Tuning a nanobody against an HxlR family regulator

The binder covers a largely helical surface on its target, an HxlR family transcriptional regulator from Streptomycetaceae. The site combines aromatic and small nonpolar side chains with several arginines, and extends onto neighbouring loops and the C-terminal tail. All structures and binding outcomes described here are computed rather than measured.

Target sequence: MTTGSHETTSTRPPALRLERGSVHDEACPSFQGAVELVGRRWTGAILFAASRGARRFGEYRAVIAGISDRLLAQRLKELEAEGLIARSVIPSTPVQVRYELAPDGQALIAALQPLAQWSARRLRRVG

Starting nanobody: EVQLVESGGGVVQPGGSLRLSCVASRIDLSEYAVAWYRQTPGNQRDWLATITIFGTPEYADSVKGRFTVSRDNAKNTVYLQMNSLRPEDTALYYCRDGLGRYWGQGTLVTVSS

This is the structural model for those sequences.
């Protein structure tokens, strides 16, 4: 007798209706997807701030003077969704929200170093 | 109008130290690499150091180990810390952002006893 009913599989997380494997809407490892992710304005500045110890929203804002609060919130949400920034809530008075560099975010910064150096070496030309 | 302004130059004895500042207006340096250069009379400007948007430095061999470039994005500023200065370091010092749009007036460093 089988009393161990395995309830039908849990509801799958929402997914975009897309072809398998060729989409950029999932956590896609494609080179094009990675370039588009890091090419968004302020993404590099936010990741750098996180690598230097920024955690609270105001700390990011302080080191990225040109960003609006709305755009900073949007970028942090996007980076959290990509697993590059980890958001946590500290139950204190008042409640604290932290945005910290995730291991994947650390790896991405490391992977971007040669590109940043290549770009920066263009400044070695004097004229 | 976009402007990078160098400051912190002065007269120092050999072996001394100075810290130069490069302050930007109307652009956010957090999005750009920044480079330092120097020029002696009658010569081309020489590249000295570059710092990436991620804070990774690169140096010319002539200054490696003595000069340190850093950035403080909260102040929209890049620094050049110059240690163990030599008479040969006497020059006008300049910074540039991005792909090198404009040169400022520079800041003069004189190393003499």
């Amino acid at each position: 007798m089988t009393t161990g009913s395995h309830e039908t599989t849990s509801t799958r997380p929402p997914a975009l209706r897309l072809e398998r494997g060729s989409v950029h809407d999932e956590a896609c490892p494609s080179f094009q997807g990675a370039v588009e992710l890091v090419g968004r304005r302020w993404t590099g500045a936010i990741l750098f701030a996180a690598s230097r110890g920024a955690r609270r929203f105001g700390e990011y804002r302080a080191v990225i003077a040109g960003i609006s609060d709305r755009l900073l919130a949007q970028r942090l949400k996007e980076l959290e969704a990509e697993g590059l920034i980890a958001r946590s809530v500290i139950p204190s008075t008042p409640v604290q929200v932290r945005y910290e560099l995730a291991p994947d975010g650390q790896a991405l910064i490391a992977a971007l170093q040669p590109l940043a150096q290549w770009s920066a070496r263009r400044l070695r030309r004097v004229g | 109008e976009v402007q990078l302004v160098e400051s912190g130059g002065g007269v120092v004895q050999p072996g001394g130290s100075l810290r130069l500042s490069c302050v930007a207006s109307r652009i956010d340096l957090s999005e750009y690499a920044v480079a330092w250069y120097r020029q002696t009379p009658g010569n081309q400007r020489d590249w000295l150091a570059t710092i990436t948007i991620f804070g990774t430095p690169e140096y010319a061999d002539s200054v490696k180990g003595r000069f340190t470039v850093s950035r403080d994005n909260a102040k929209n500023t890049v620094y050049l810390q110059m240690n163990s200065l030599r008479p040969e370091d006497t020059a006008l010092y300049y910074c540039r952002d991005g792909l090198g749009r404009y040169w400022g007036q520079g800041t003069l460093v004189t190393v003499s006893s």

Residues are numbered sequentially along each chain, not by an antibody scheme. In the starting design, the binder's first variable loop, CDR1, meets target R41 and W42, while CDR2 lies against target F48 and the helix carrying L112 to R121. CDR3 and the framework meet target L123 to V126. Each mutant is made from the running best, initially the starting design, and compared with it.

1. The D97->S mutant is predicted to engage the target less strongly than the running best. Binder D97, in CDR3, only grazes target L123, yet with serine there the binder cannot be placed reliably. So light a contact does not explain the loss, though the carboxylate may help hold the loop in shape.

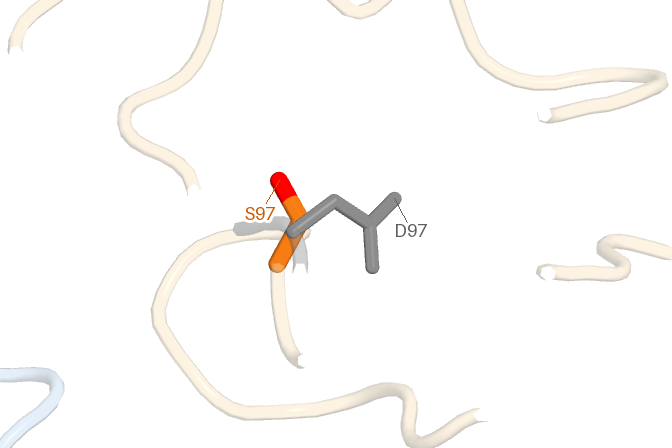
D97->S has no target residue near enough to draw; close-ups show the old side chain in gray, the new one in orange and any target residues in blue. The close-ups each come from a single predicted structure, whose polar contacts are dashed; the discussion ignores those that don't recur across predictions.

2. I53->G in CDR2 is expected to lower affinity sharply. The isoleucine just brushes target F48, and the glycine mutant has no dependable binding position. Glycine removes a branched side chain and frees the backbone, so it may loosen the loop that presents binder F54.

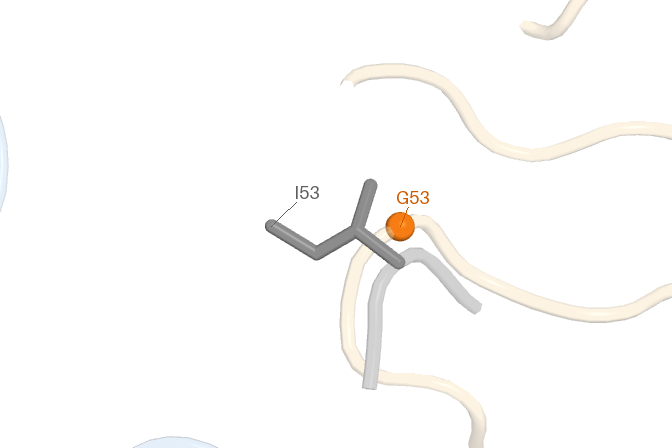
I53->G is laid onto the earlier design's pose, with no target residue near enough to draw.

3. For T56->P, also in CDR2, the prediction in brief is much worse. Binder T56 hydrogen-bonds to target Q113 and rests against Q117, while the mutant's contacts are uncertain. Proline has no hydroxyl and restricts the backbone, so it probably sacrifices the bond and may distort the loop.

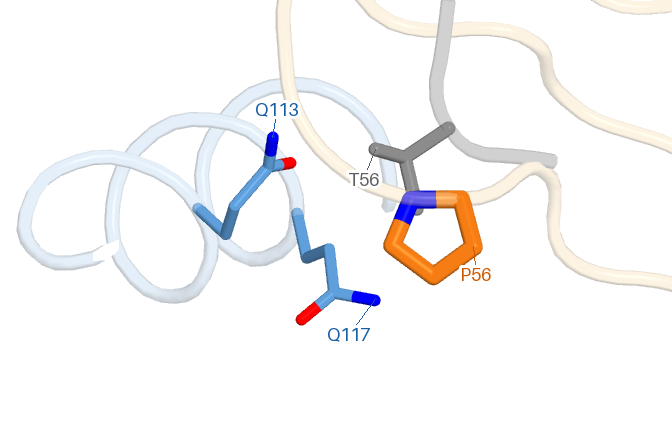
T56->P is laid onto the earlier design's pose, beside target Q113 and Q117.

4. The F54->L mutant is modelled as holding the target less tightly than the running best. Binder F54, in CDR2, sits in a nonpolar patch formed by target G44, F48, L112 and A116. Leucine yields no clear docking arrangement. It is still hydrophobic, but being smaller and branched it plausibly fills the patch less well than a flat ring.

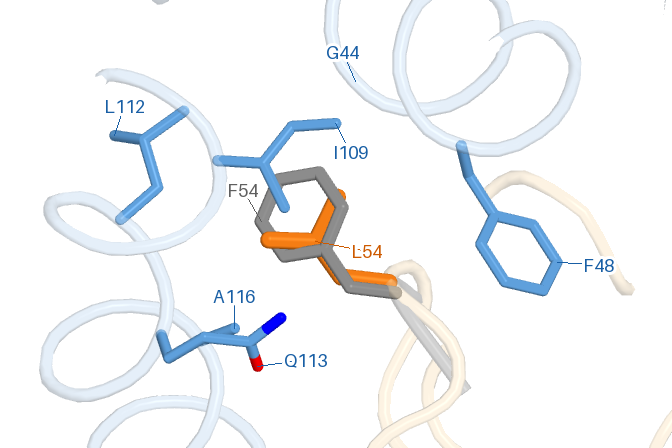
F54->L is shown among target G44, F48, L112 and A116.

5. G98->W in CDR3 is expected to reduce affinity greatly. Binder G98 lies at the edge of contact with target L123, and the mutant's placement is unresolved. The bulky indole may not fit, or the loop may need a backbone shape that glycine adopts more easily.

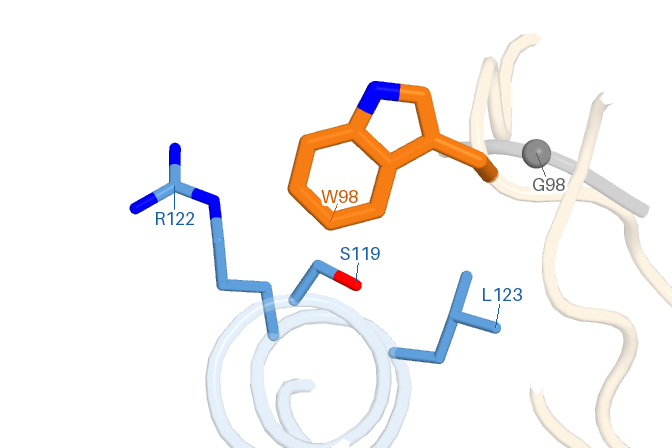
G98->W is shown with target S119, R122 and L123.

6. The computed verdict on F54->M is far worse. The swap removes the CDR2 ring from between target F48 and A116, and no trustworthy complex emerges. Taken with the leucine result, this suggests that hydrophobicity alone is insufficient and that the patch favors phenylalanine's rigid shape.

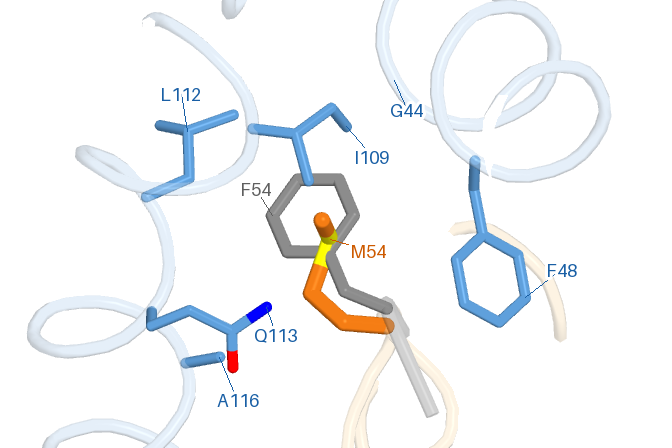
F54->M is shown among target G44, F48, L112 and A116.

7. The T50->S mutant is predicted to engage the target more strongly than the running best. Binder T50, in CDR2, presses against target A120, whereas serine, lacking a methyl group, hardly reaches it. Less contact does not itself explain a gain, but the smaller residue may let its neighbours settle against the helix. The swap is carried forward.

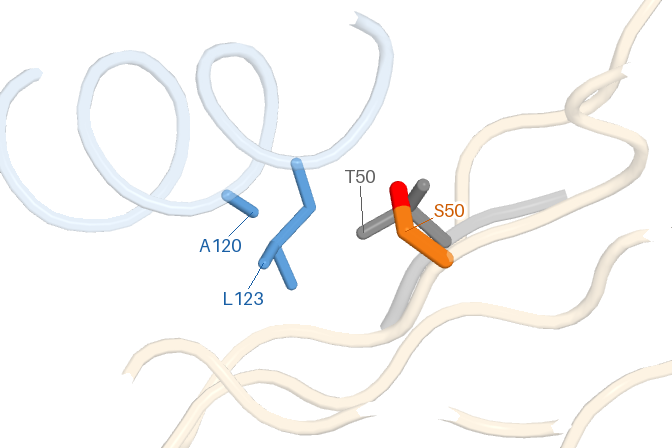
T50->S is shown with target A120 and L123.

8. S30->M in CDR1 is expected to lower affinity. Binder S30 skims target W42, A45 and I64, and with methionine the binding geometry becomes uncertain. Although these neighbours are nonpolar, there may be too little room among them for a long side chain.

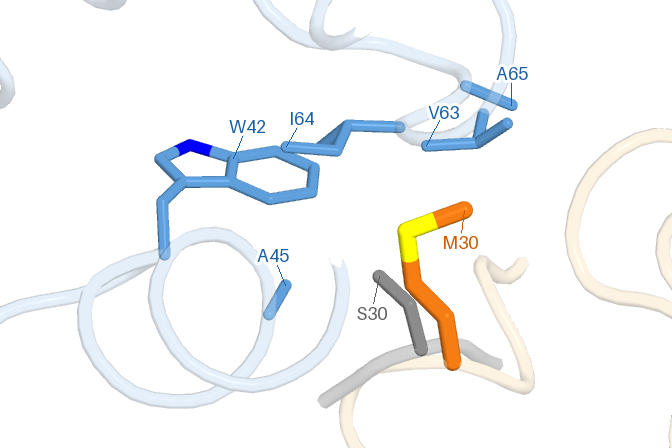
S30->M is shown with target W42, A45, V63, I64 and A65.

9. In a word, the prediction for G55->E is better. Binder G55, in CDR2, scarcely meets target F48. Glutamate lies against that ring and forms a salt bridge with target R52, while binder T56 regains its starting contact with target Q117. The side chain seems to suit both neighbours, offering methylene groups to the ring and a negative charge to the arginine. E55 joins S50 in the running best.

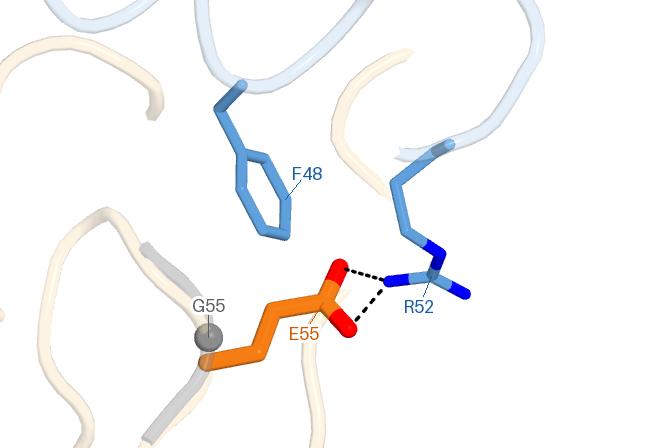
G55->E is shown with target F48 and R52.

10. The I53->W mutant is predicted to bind far more weakly than the running best. Isoleucine's contact with target F48 is marginal, and tryptophan leaves the binder without a well-defined position. Since both removing and enlarging this side chain are costly, its particular size and shape probably support CDR2.

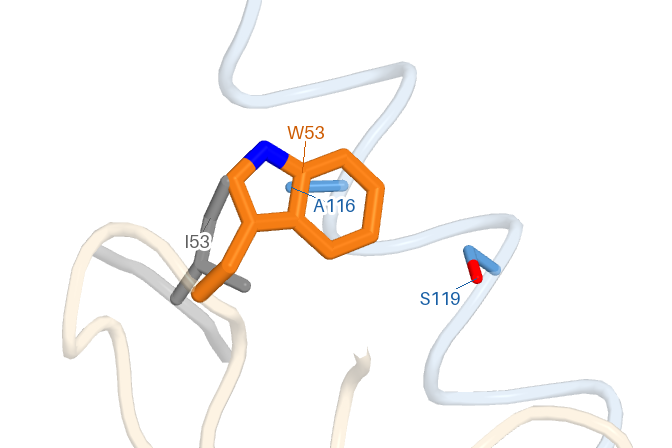
I53->W is shown with target A116 and S119.

11. A33->D in CDR1 is expected to cut affinity severely. Binder A33 nestles against target A120, and the mutant cannot be docked with confidence. Aspartate would bring a larger, charged group into a close nonpolar contact, where shedding its water is likely to be expensive.

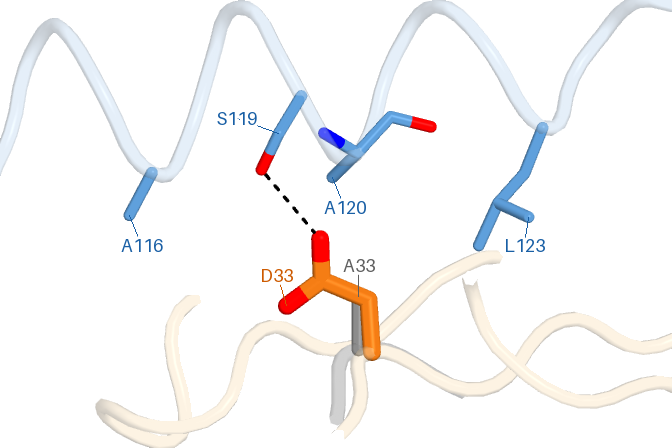
A33->D is shown with target A116, S119, A120 and L123.

12. The modelled effect of G100->N is best summed up as neutral. Binder G100, in CDR3, makes only a glancing contact with target L123, and asparagine finds no lasting partner on the target. The position appears peripheral, and the running best keeps glycine.

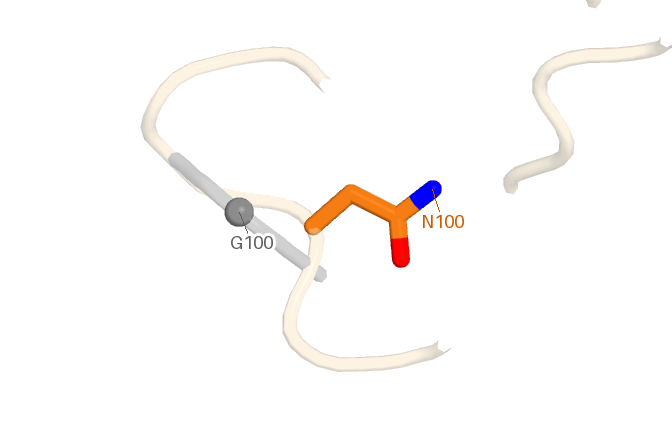
G100->N is shown with no target residue near enough to draw.

13. The D28->W mutant is predicted to engage the target far more strongly than the running best. Before the swap, binder D28 in CDR1 touches target W42 and A65 and hydrogen-bonds to the A65 backbone. Tryptophan gives up that bond and spreads across target W42, A65 and G66. Elsewhere, binder E58 loses a salt bridge with target R124. Burying the broad indole against these loop residues apparently outweighs both losses, and W28 is carried forward.

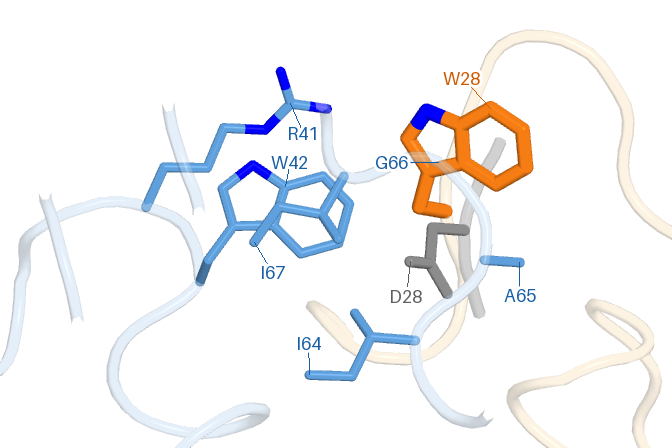
D28->W is shown with target R41, W42, I64, A65 and G66.

14. E58->D in CDR2 is expected to leave affinity about the same. Glutamate lies along target R121 and forms a salt bridge with it, while the shorter aspartate pairs with target R124 instead. Either arginine seems able to partner an acid here. The running best keeps E58.

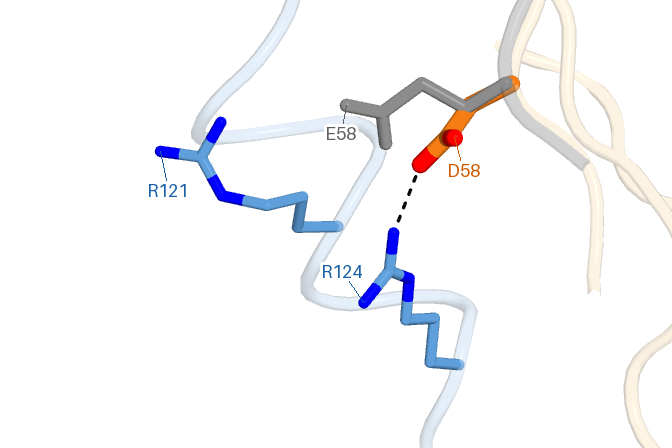
E58->D is shown with target R121 and R124.

15. For W28->M, the one-word prediction is worse. Methionine reaches the same target residues as tryptophan, namely W42, A65 and G66. Binder E31 loses its hydrogen bond to the target W42 backbone, while binder E58 regains the bridge to target R124. A slim, flexible chain probably covers this surface less fully and may steady CDR1 less well, so W28 stays.

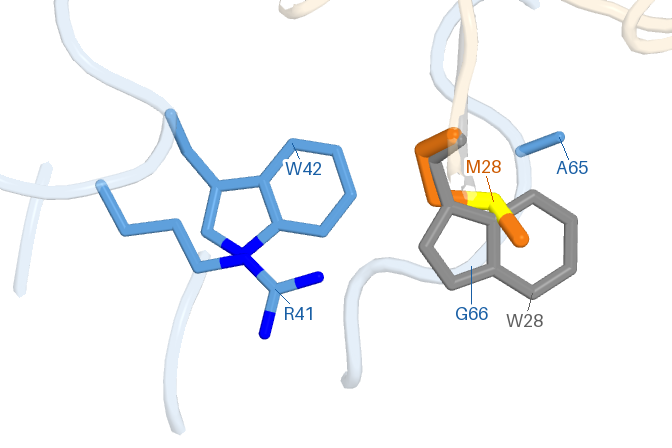
W28->M is shown with target R41, W42, A65 and G66.

16. The F54->Y mutant is computed to hold the target much less tightly than the running best. Binder F54 now contacts target G44, F48, L112, Q113 and A116. Tyrosine trades G44 for target I109 and keeps the rest, and binder E58 gains the bridge to target R124. The added hydroxyl may displace the ring or be buried without a partner. As with leucine and methionine, the patch appears to prefer phenylalanine's exact shape and nonpolar character.

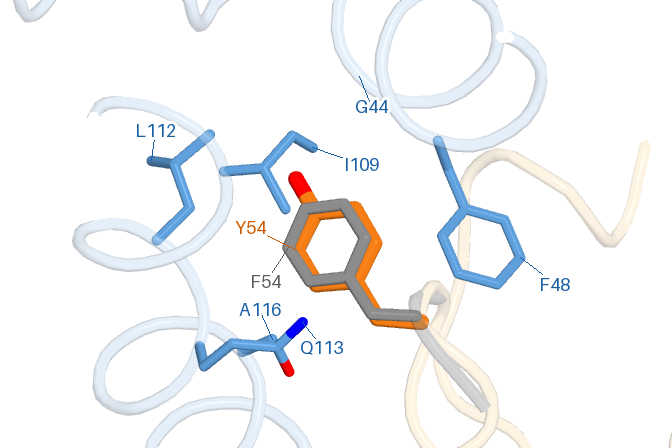
F54->Y is shown among target G44, F48, I109, L112, Q113 and A116.

The best design overall is D28->W/T50->S/G55->E. It is predicted to bind far better than the starting design, and its interface is modelled with confidence.

Final nanobody: EVQLVESGGGVVQPGGSLRLSCVASRIWLSEYAVAWYRQTPGNQRDWLASITIFETPEYADSVKGRFTVSRDNAKNTVYLQMNSLRPEDTALYYCRDGLGRYWGQGTLVTVSS

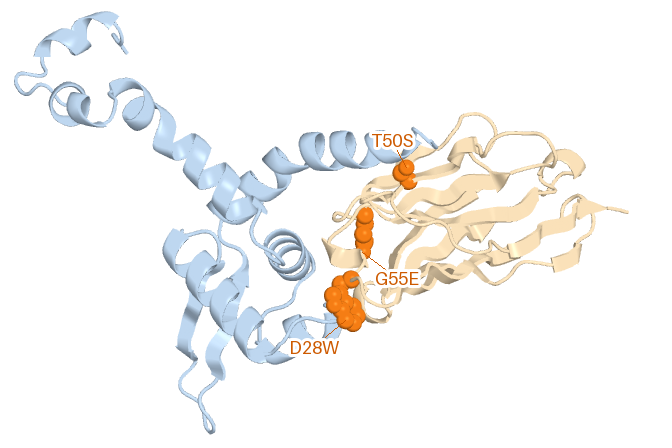
The whole final complex shows the target in pale blue and the binder in pale orange, with side chains that differ from the start as orange spheres.

The predictions favor a binder with two aromatic anchors: tryptophan at 28 against target W42, A65 and G66, and phenylalanine at 54 in the nonpolar patch around target F48. They also favor glutamate at 55, facing target R52, and accept either acid at 58, near target R121 and R124. Small residues suit the surface opposite target A120, with alanine at 33 and serine at 50, while binder T56 supplies a hydrogen bond to target Q113. Binder Y37, R45, W47, R96 and W103 contact the target's C-terminal end, although no swap tests them.

The changes to avoid in the binder, by these predictions, are leucine, methionine or tyrosine at 54, methionine at 28 or 30, aspartate at 33 and proline at 56. Binder I53, D97 and G98 also call for caution: they hardly meet the target, yet every swap tried there lowers predicted affinity.